# A nanobody against a DUF2116 family Zn-ribbon protein

The target was a DUF2116 family Zn-ribbon domain-containing protein from Bacteroidota.

Target sequence: MTTTLNCKYCNEPLSGRADKIFCDPYCKSAFQYLKRKEKPKSLFEKVDKQLKLNRKILKQHNKIGVTTVREESLLDEGFNPKYFTNYWKNEKGDVYLFCYEYGFLRKFDKRKKLHRFVLVQWQAYMNSA

Starting nanobody, numbered sequentially along the chain: QVQLQESGGGSVQAGGSLTLSCAASGYTDSIAFMGWFRQAPGKENEGVAAINLIDGTATYADSVKGRFTISRDNAKDTVYLRMNSLKPEDTAIYYCASFNILSSSDDALEYWGQGTQVTVSS

All structures were computed rather than measured, as was every judgement of whether an edit strengthened, weakened or maintained binding.

## Contacts with the target's strands

The first mutant combined p.Phe33Asn and p.Leu109Tyr and was predicted to destabilize binding severely relative to the starting nanobody, which served as the working design. Binder Phe33, in CDR1, had rested against target Val66 and Gln123, and binder Leu109, in CDR3, against target Leu105. The mutant could not be placed reliably on the target, so neither edit could be blamed individually.

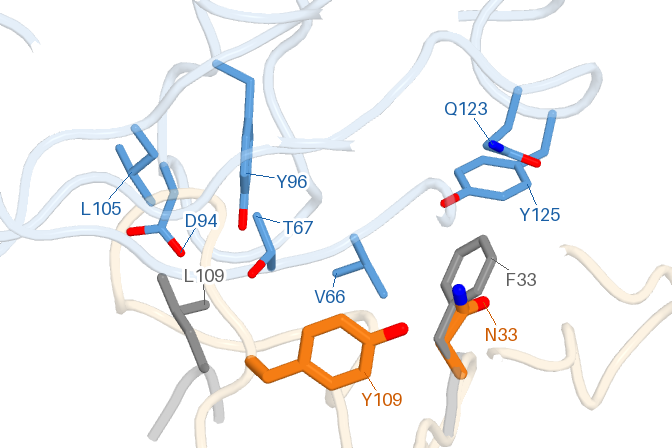
p.Phe33Asn and p.Leu109Tyr overlaid on the earlier pose near target Val66, Leu105 and Gln123, with old side chains gray, new ones orange and target residues blue. Throughout, dashed lines are the polar contacts of just the one model drawn; the discussion ignores those that don't recur across predictions.

When the binder took on p.Ala50Ile and p.Ile101Ser, its predicted engagement was impaired. In CDR2, Ile50 added target Val66 to the existing contact with target Ile64. In CDR3, however, Ser101 gave up the packing of Ile101 against target Trp88, Tyr96 and Val120 and its backbone hydrogen bond to target Asn90. Binder Leu102 took over much of this role, but contacts with target Gln123 and Leu105 disappeared. A small polar residue probably suited this hydrophobic patch poorly.

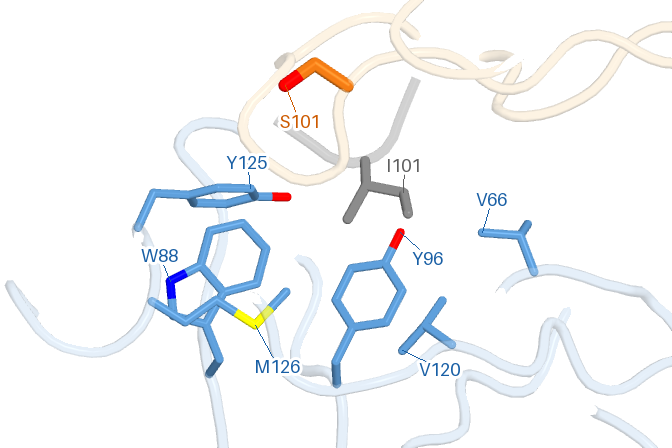
p.Ile101Ser beside target Trp88, Tyr96 and Val120.

## The CDR3 loop near target Asn90 and Lys92

The p.Ser103Gly mutant showed stronger predicted binding and became the working design. Binder Ser103 had only grazed target Asn90, Glu91 and Lys92, and glycine remained in marginal contact with Asn90 and Lys92. No new contact explained the gain, although glycine may have let the loop adopt a backbone shape less accessible to other residues.

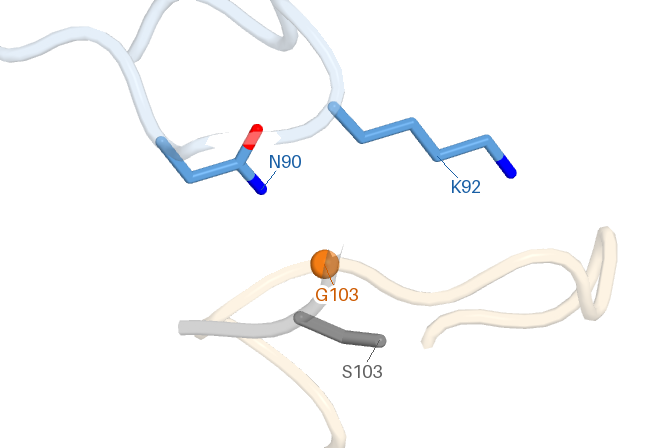
p.Ser103Gly beside target Asn90 and Lys92.

The p.Gly103Asp form was modelled as gripping the target less tightly. Aspartate lay against target Lys92, an apparently suitable partner, but formed no salt bridge, and binder Trp112 in the framework lost contact with target Thr68. Flexibility here seemed to matter more than complementary charge.

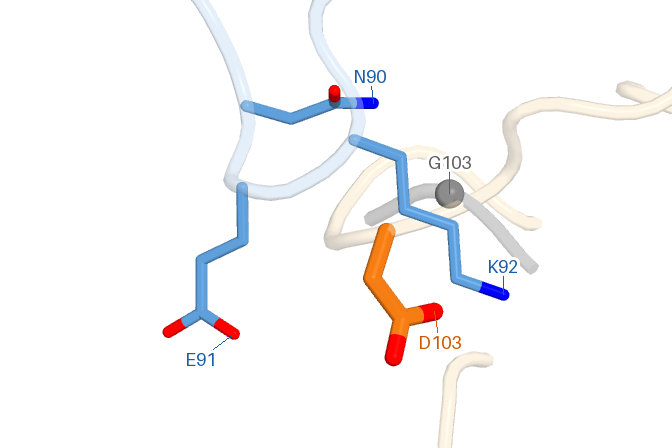
p.Gly103Asp beside target Asn90, Glu91 and Lys92.

For p.Phe99Gln with p.Gly103Ser, the computed verdict was strongly destabilizing, and no dependable complex emerged. Binder Phe99, in CDR3, had covered target Val66 and Thr67. Since the starting design had accommodated Ser103, replacing this aromatic ring with a polar amide was the likelier cause, although it was not tested alone.

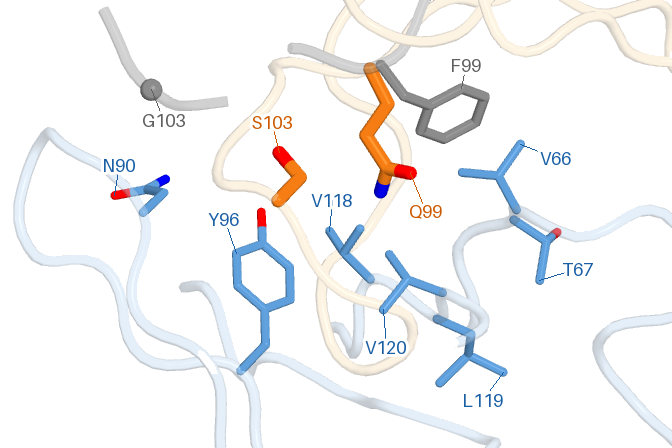
p.Phe99Gln and p.Gly103Ser overlaid on the earlier pose near target Val66, Thr67 and Asn90.

With p.Asp107Asn in the binder, engagement was expected to be preserved, and the working design was retained. The CDR3 aspartate had only brushed target Lys92, Lys107 and Lys110, and asparagine made no persistent contact. Despite the nearby lysines, the negative charge apparently contributed little.

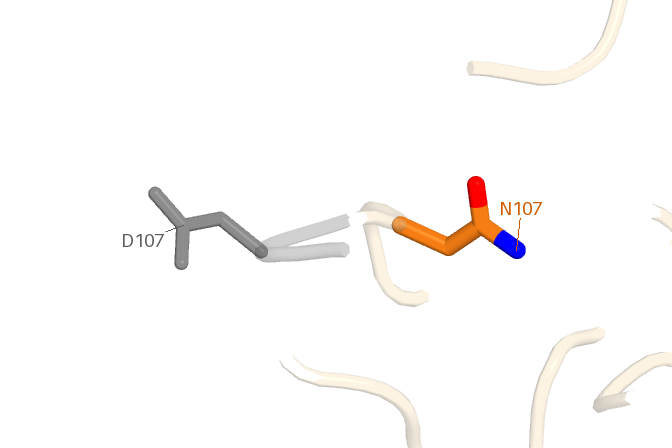
p.Asp107Asn, with the previous binder overlaid on the new pose and no target residue near enough to be drawn.

## The aromatic surface and its margins

The mutant carrying p.Ala32Asp and p.Leu102Pro showed much weaker predicted binding. Binder Ala32 had lain at the edge of target Tyr125, whereas Asp32 had no stable partner. Binder Leu102 had leaned on the same tyrosine, but proline met target Tyr96 and Leu105 instead. Binder Ile101 lost its backbone bond to target Asn90, and packing on target Thr67 and Leu105 by other binder residues lapsed. Binder Glu110 did gain a salt bridge to target Arg116. Proline may have distorted the loop, though the aspartate could also have contributed.

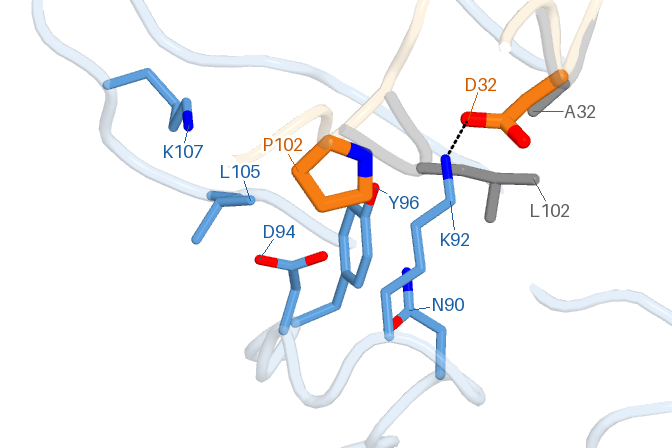
p.Ala32Asp and p.Leu102Pro near target Asn90, Tyr96 and Leu105, with the previous binder overlaid on the new pose.

The form bearing p.Phe33Ala and p.Gly103Ile was predicted to hold the target far less tightly and yielded no credible binding geometry. One edit removed the ring that met target Val66 and Gln123, while the other put a stiff, β-branched residue beside target Asn90 and Lys92. Their effects could not be separated.

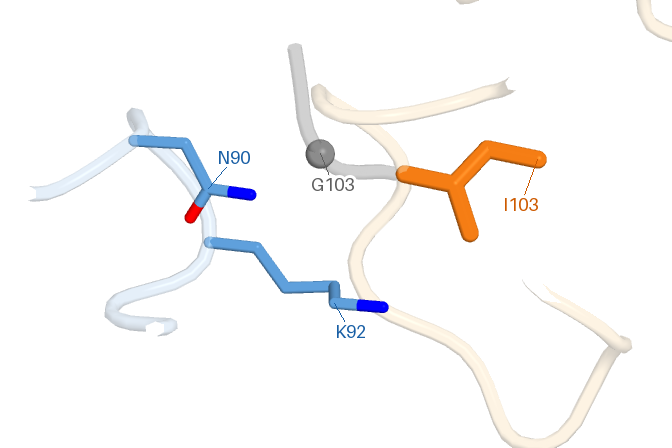
p.Gly103Ile beside target Asn90 and Lys92.

The pairing of p.Ile101Thr and p.Glu110Gln was computed to be destabilizing. Binder Thr101 kept the backbone bond to target Asn90 and the contact with target Tyr96, but no longer reached target Val120. Binder Gln110 packed against and hydrogen-bonded to target Thr68 just as glutamate had. The contacts thus pointed to reduced hydrophobic coverage at position 101, without excluding a cost from the lost charge.

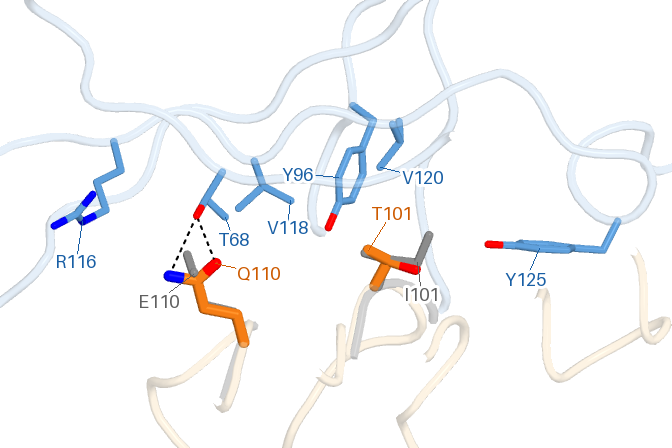
p.Ile101Thr and p.Glu110Gln near target Thr68, Tyr96 and Val120.

Once the binder acquired p.Gly103Leu and p.Leu109Val, predicted engagement was severely impaired and its position on the target became uncertain. Binder Leu109 had spanned target Leu105, Lys107 and Val118, which the shorter valine might not reach. Leucine at position 103 may also have crowded the loop near target Asn90 and Lys92.

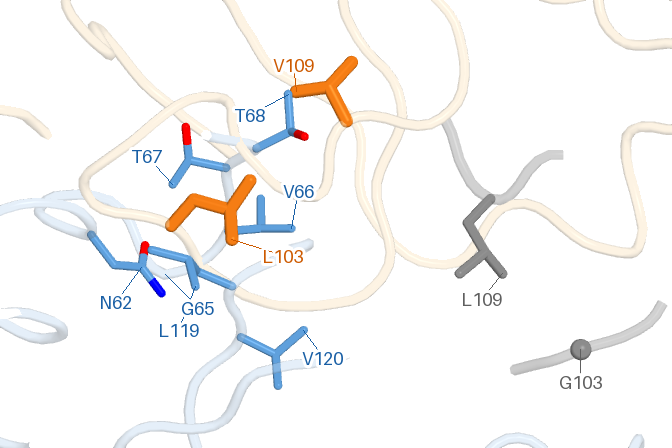
p.Gly103Leu and p.Leu109Val overlaid on the earlier pose, with target Val66, Thr67, Thr68 and Val120 drawn.

The p.Ile101Trp mutant was expected to bind much more weakly than the working design. The indole retained target Tyr96 and Val120 and extended to target Trp88 and Met126, but the backbone hydrogen bond to target Asn90 was lost. Together with the serine and threonine mutants, this suggested a site that favored a hydrophobic side chain small enough to leave the backbone in register.

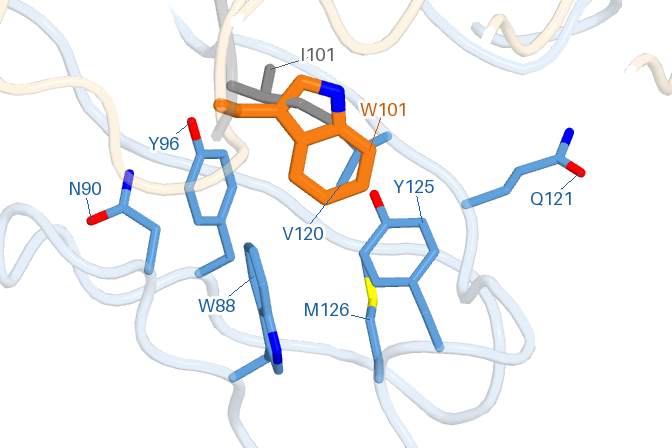
p.Ile101Trp among target Trp88, Asn90, Tyr96, Val120 and Met126.

The p.Leu102Tyr form had a far looser modelled grip. The new ring left target Tyr125 for target Trp88, Asn90 and Lys92. Binder Ile101, Leu109 and Trp112 lost their respective contacts with target Tyr96, Leu105 and Thr68, and a new salt bridge from binder Glu110 to target Arg116 did not compensate. Like proline, tyrosine appeared to disturb the seating of the loop as a whole.

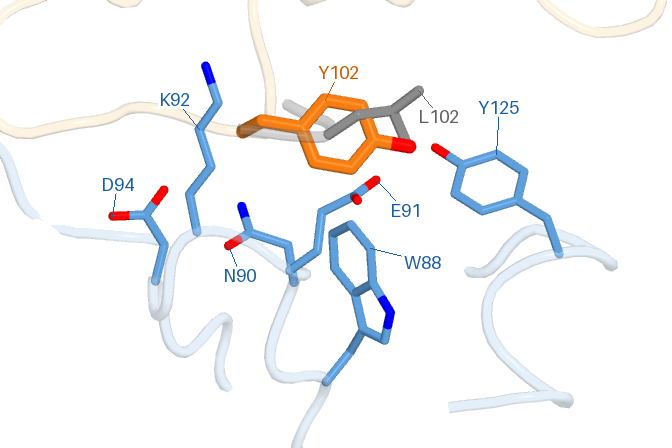
p.Leu102Tyr near target Trp88, Asn90, Lys92 and Tyr125.

## CDR1, CDR2 and the tip of CDR3

Combining p.Phe33Ala with p.Gly103Leu was predicted to be highly destabilizing, and no trustworthy arrangement was found. As in the isoleucine mutant, the ring against target Val66 and Gln123 was removed while bulk was added near target Asn90 and Lys92. The earlier Leu103 mutant had fared similarly with Phe33 intact, which cast suspicion on position 103.

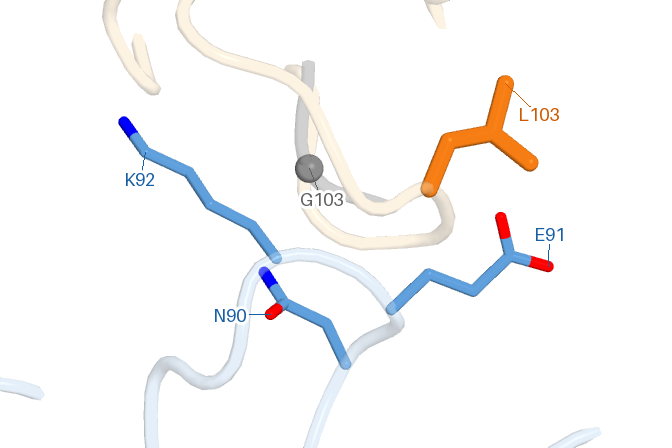
p.Gly103Leu beside target Asn90, Glu91 and Lys92.

When the binder took on p.Phe33Ala and p.Asn100Asp, its computed engagement was enhanced, and this mutant became the working design. Binder Ala33 kept target Val66 but relinquished target Gln123. In CDR3, Asp100 lightly approached target Asn90 and Tyr96, where asparagine had made no lasting contact. Binder Gly103 gained a main-chain hydrogen bond with target Lys92, Ser104 a hydrogen bond to target Glu91, and Glu110 a salt bridge to target Arg116, while Leu109 left target Leu105. The benefit may have come from a reseated loop, but neither edit could be credited alone. The Phe33 ring was evidently dispensable in this setting.

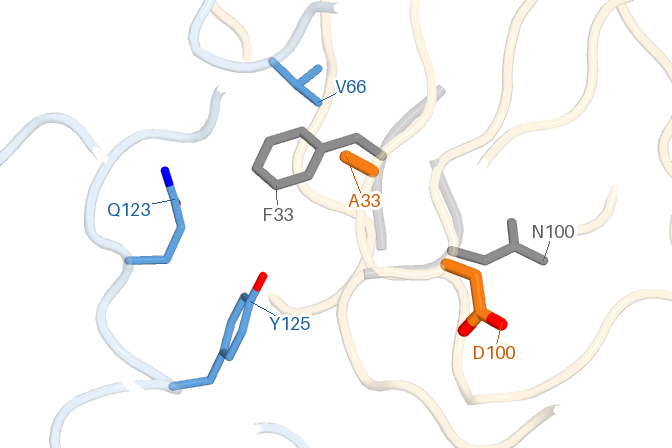
p.Phe33Ala and p.Asn100Asp, with target Val66, Gln123 and Tyr125.

The mutant with p.Thr59Gly and p.Ser105Ala showed stronger predicted binding and was adopted as the working design. In CDR2, Gly59 kept only a trace of the threonine's contact with target Ile64. Binder Ser105 had bonded to target Lys92, whereas Ala105 nestled against target Asp94 and Leu105, with backbone hydrogen bonds to target Asp94 and Lys107. The loop's other bonds to target Glu91 and Lys92 gave way to backbone bonds from binder Gly103 to target Asn90 and from binder Asp107 to target Lys107. A small nonpolar residue plausibly let the tip settle against the strands, although the edits were not separated.

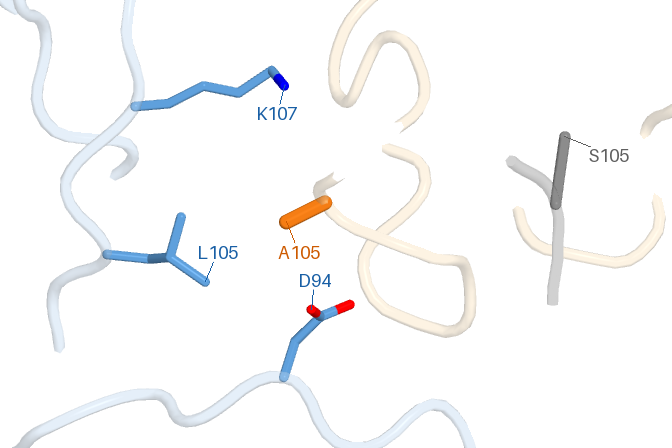
p.Ser105Ala beside target Asp94, Leu105 and Lys107, with the previous binder overlaid on the new pose.

The form with p.Ala32Thr and p.Ala108Pro was predicted to grip about as tightly and was not carried forward. Binder Thr32 met target Tyr125 as alanine had, and position 108 stayed peripheral, skimming target Lys92 instead of Lys107. Main-chain bonds to target Glu91 and Lys92 returned, and binder Glu44 formed a salt bridge with target Arg70. These gains seemingly offset the loss of the bond from binder Gly103 to target Asn90 and of some packing against target Val66 and Thr67.

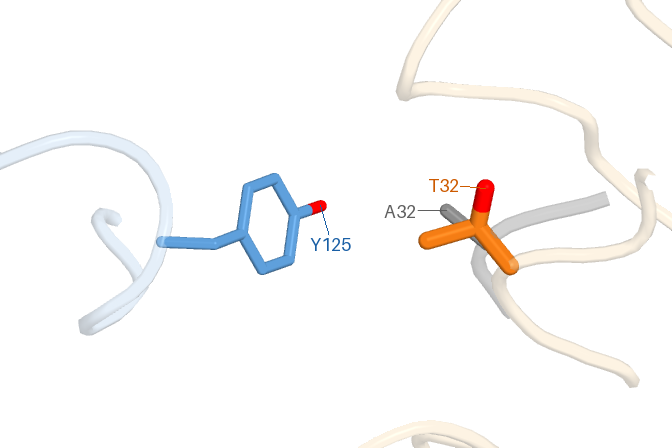
p.Ala32Thr beside target Tyr125.

For p.Gly103His with p.Ser104Lys, the predicted effect was destabilizing. Binder His103 lay against target Lys92 but lacked the glycine's backbone bond to target Asn90. Binder Lys104 found no consistent partner, whereas serine had been loosely near target Lys92 and Asp94. Binder Ala105 lost target Asp94, and Ala32 lost target Tyr125. A salt bridge from binder Glu110 to target Lys107 and renewed contact between binder Trp112 and target Thr68 were insufficient. Larger residues again seemed to unsettle the tip.

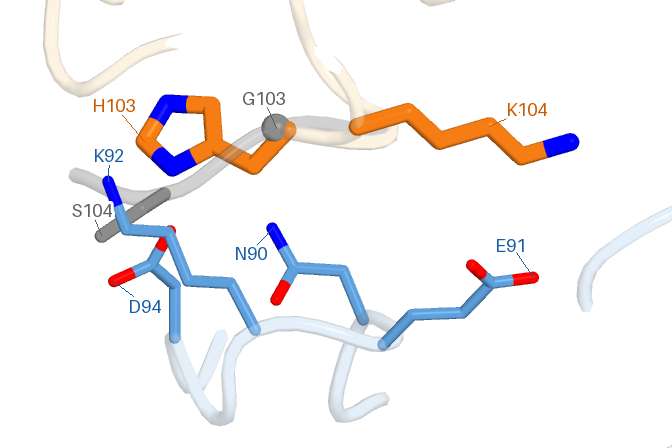
p.Gly103His and p.Ser104Lys near target Asn90, Glu91, Lys92 and Asp94.

## The interface as a whole

The best design carried p.Phe33Ala, p.Thr59Gly, p.Asn100Asp, p.Ser103Gly and p.Ser105Ala. Its interface was modelled with confidence, and its predicted binding far exceeded that of the starting nanobody.

Final sequence: QVQLQESGGGSVQAGGSLTLSCAASGYTDSIAAMGWFRQAPGKENEGVAAINLIDGTAGYADSVKGRFTISRDNAKDTVYLRMNSLKPEDTAIYYCASFDILGSADDALEYWGQGTQVTVSS

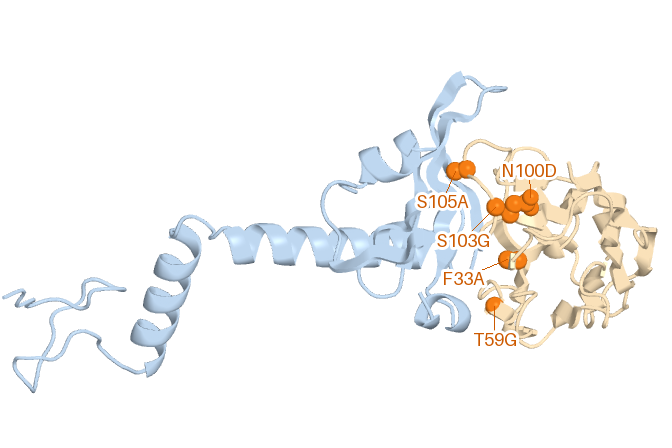
The final complex, with the target pale blue, the binder pale orange and side chains differing from the start shown as orange spheres.

The predictions favored a CDR3 with well-fitted hydrophobic side chains. These were binder Phe99 against target Val66 and Thr67, Ile101 against target Trp88, Tyr96 and Val120, Leu102 against target Trp88 and Tyr125, and Leu109 against target Lys107 and Val118. Around them, binder Ala33, Phe37 and Ala50 covered target Ile64, Val66 and Thr67, while binder Ala32 and Ile54 met target Tyr125. Binder Asn52 and Glu110 supplied hydrogen bonds to target Gln123 and Thr68, respectively.

They also favored small residues at the loop tip, namely glycine at binder position 103 and probably alanine at 105, with backbone hydrogen bonds to target Asn90, Asp94 and Lys107. Ala33 with Asp100, and Gly59 with Ala105, were supported only as pairs. The edits to avoid were larger aromatic residues at binder positions 101 and 102 and any side chain at 103, and, less certainly, polar residues at 99 and 101 or proline at 102. Added contacts or salt bridges did not improve predicted binding when they came at the expense of this close fit.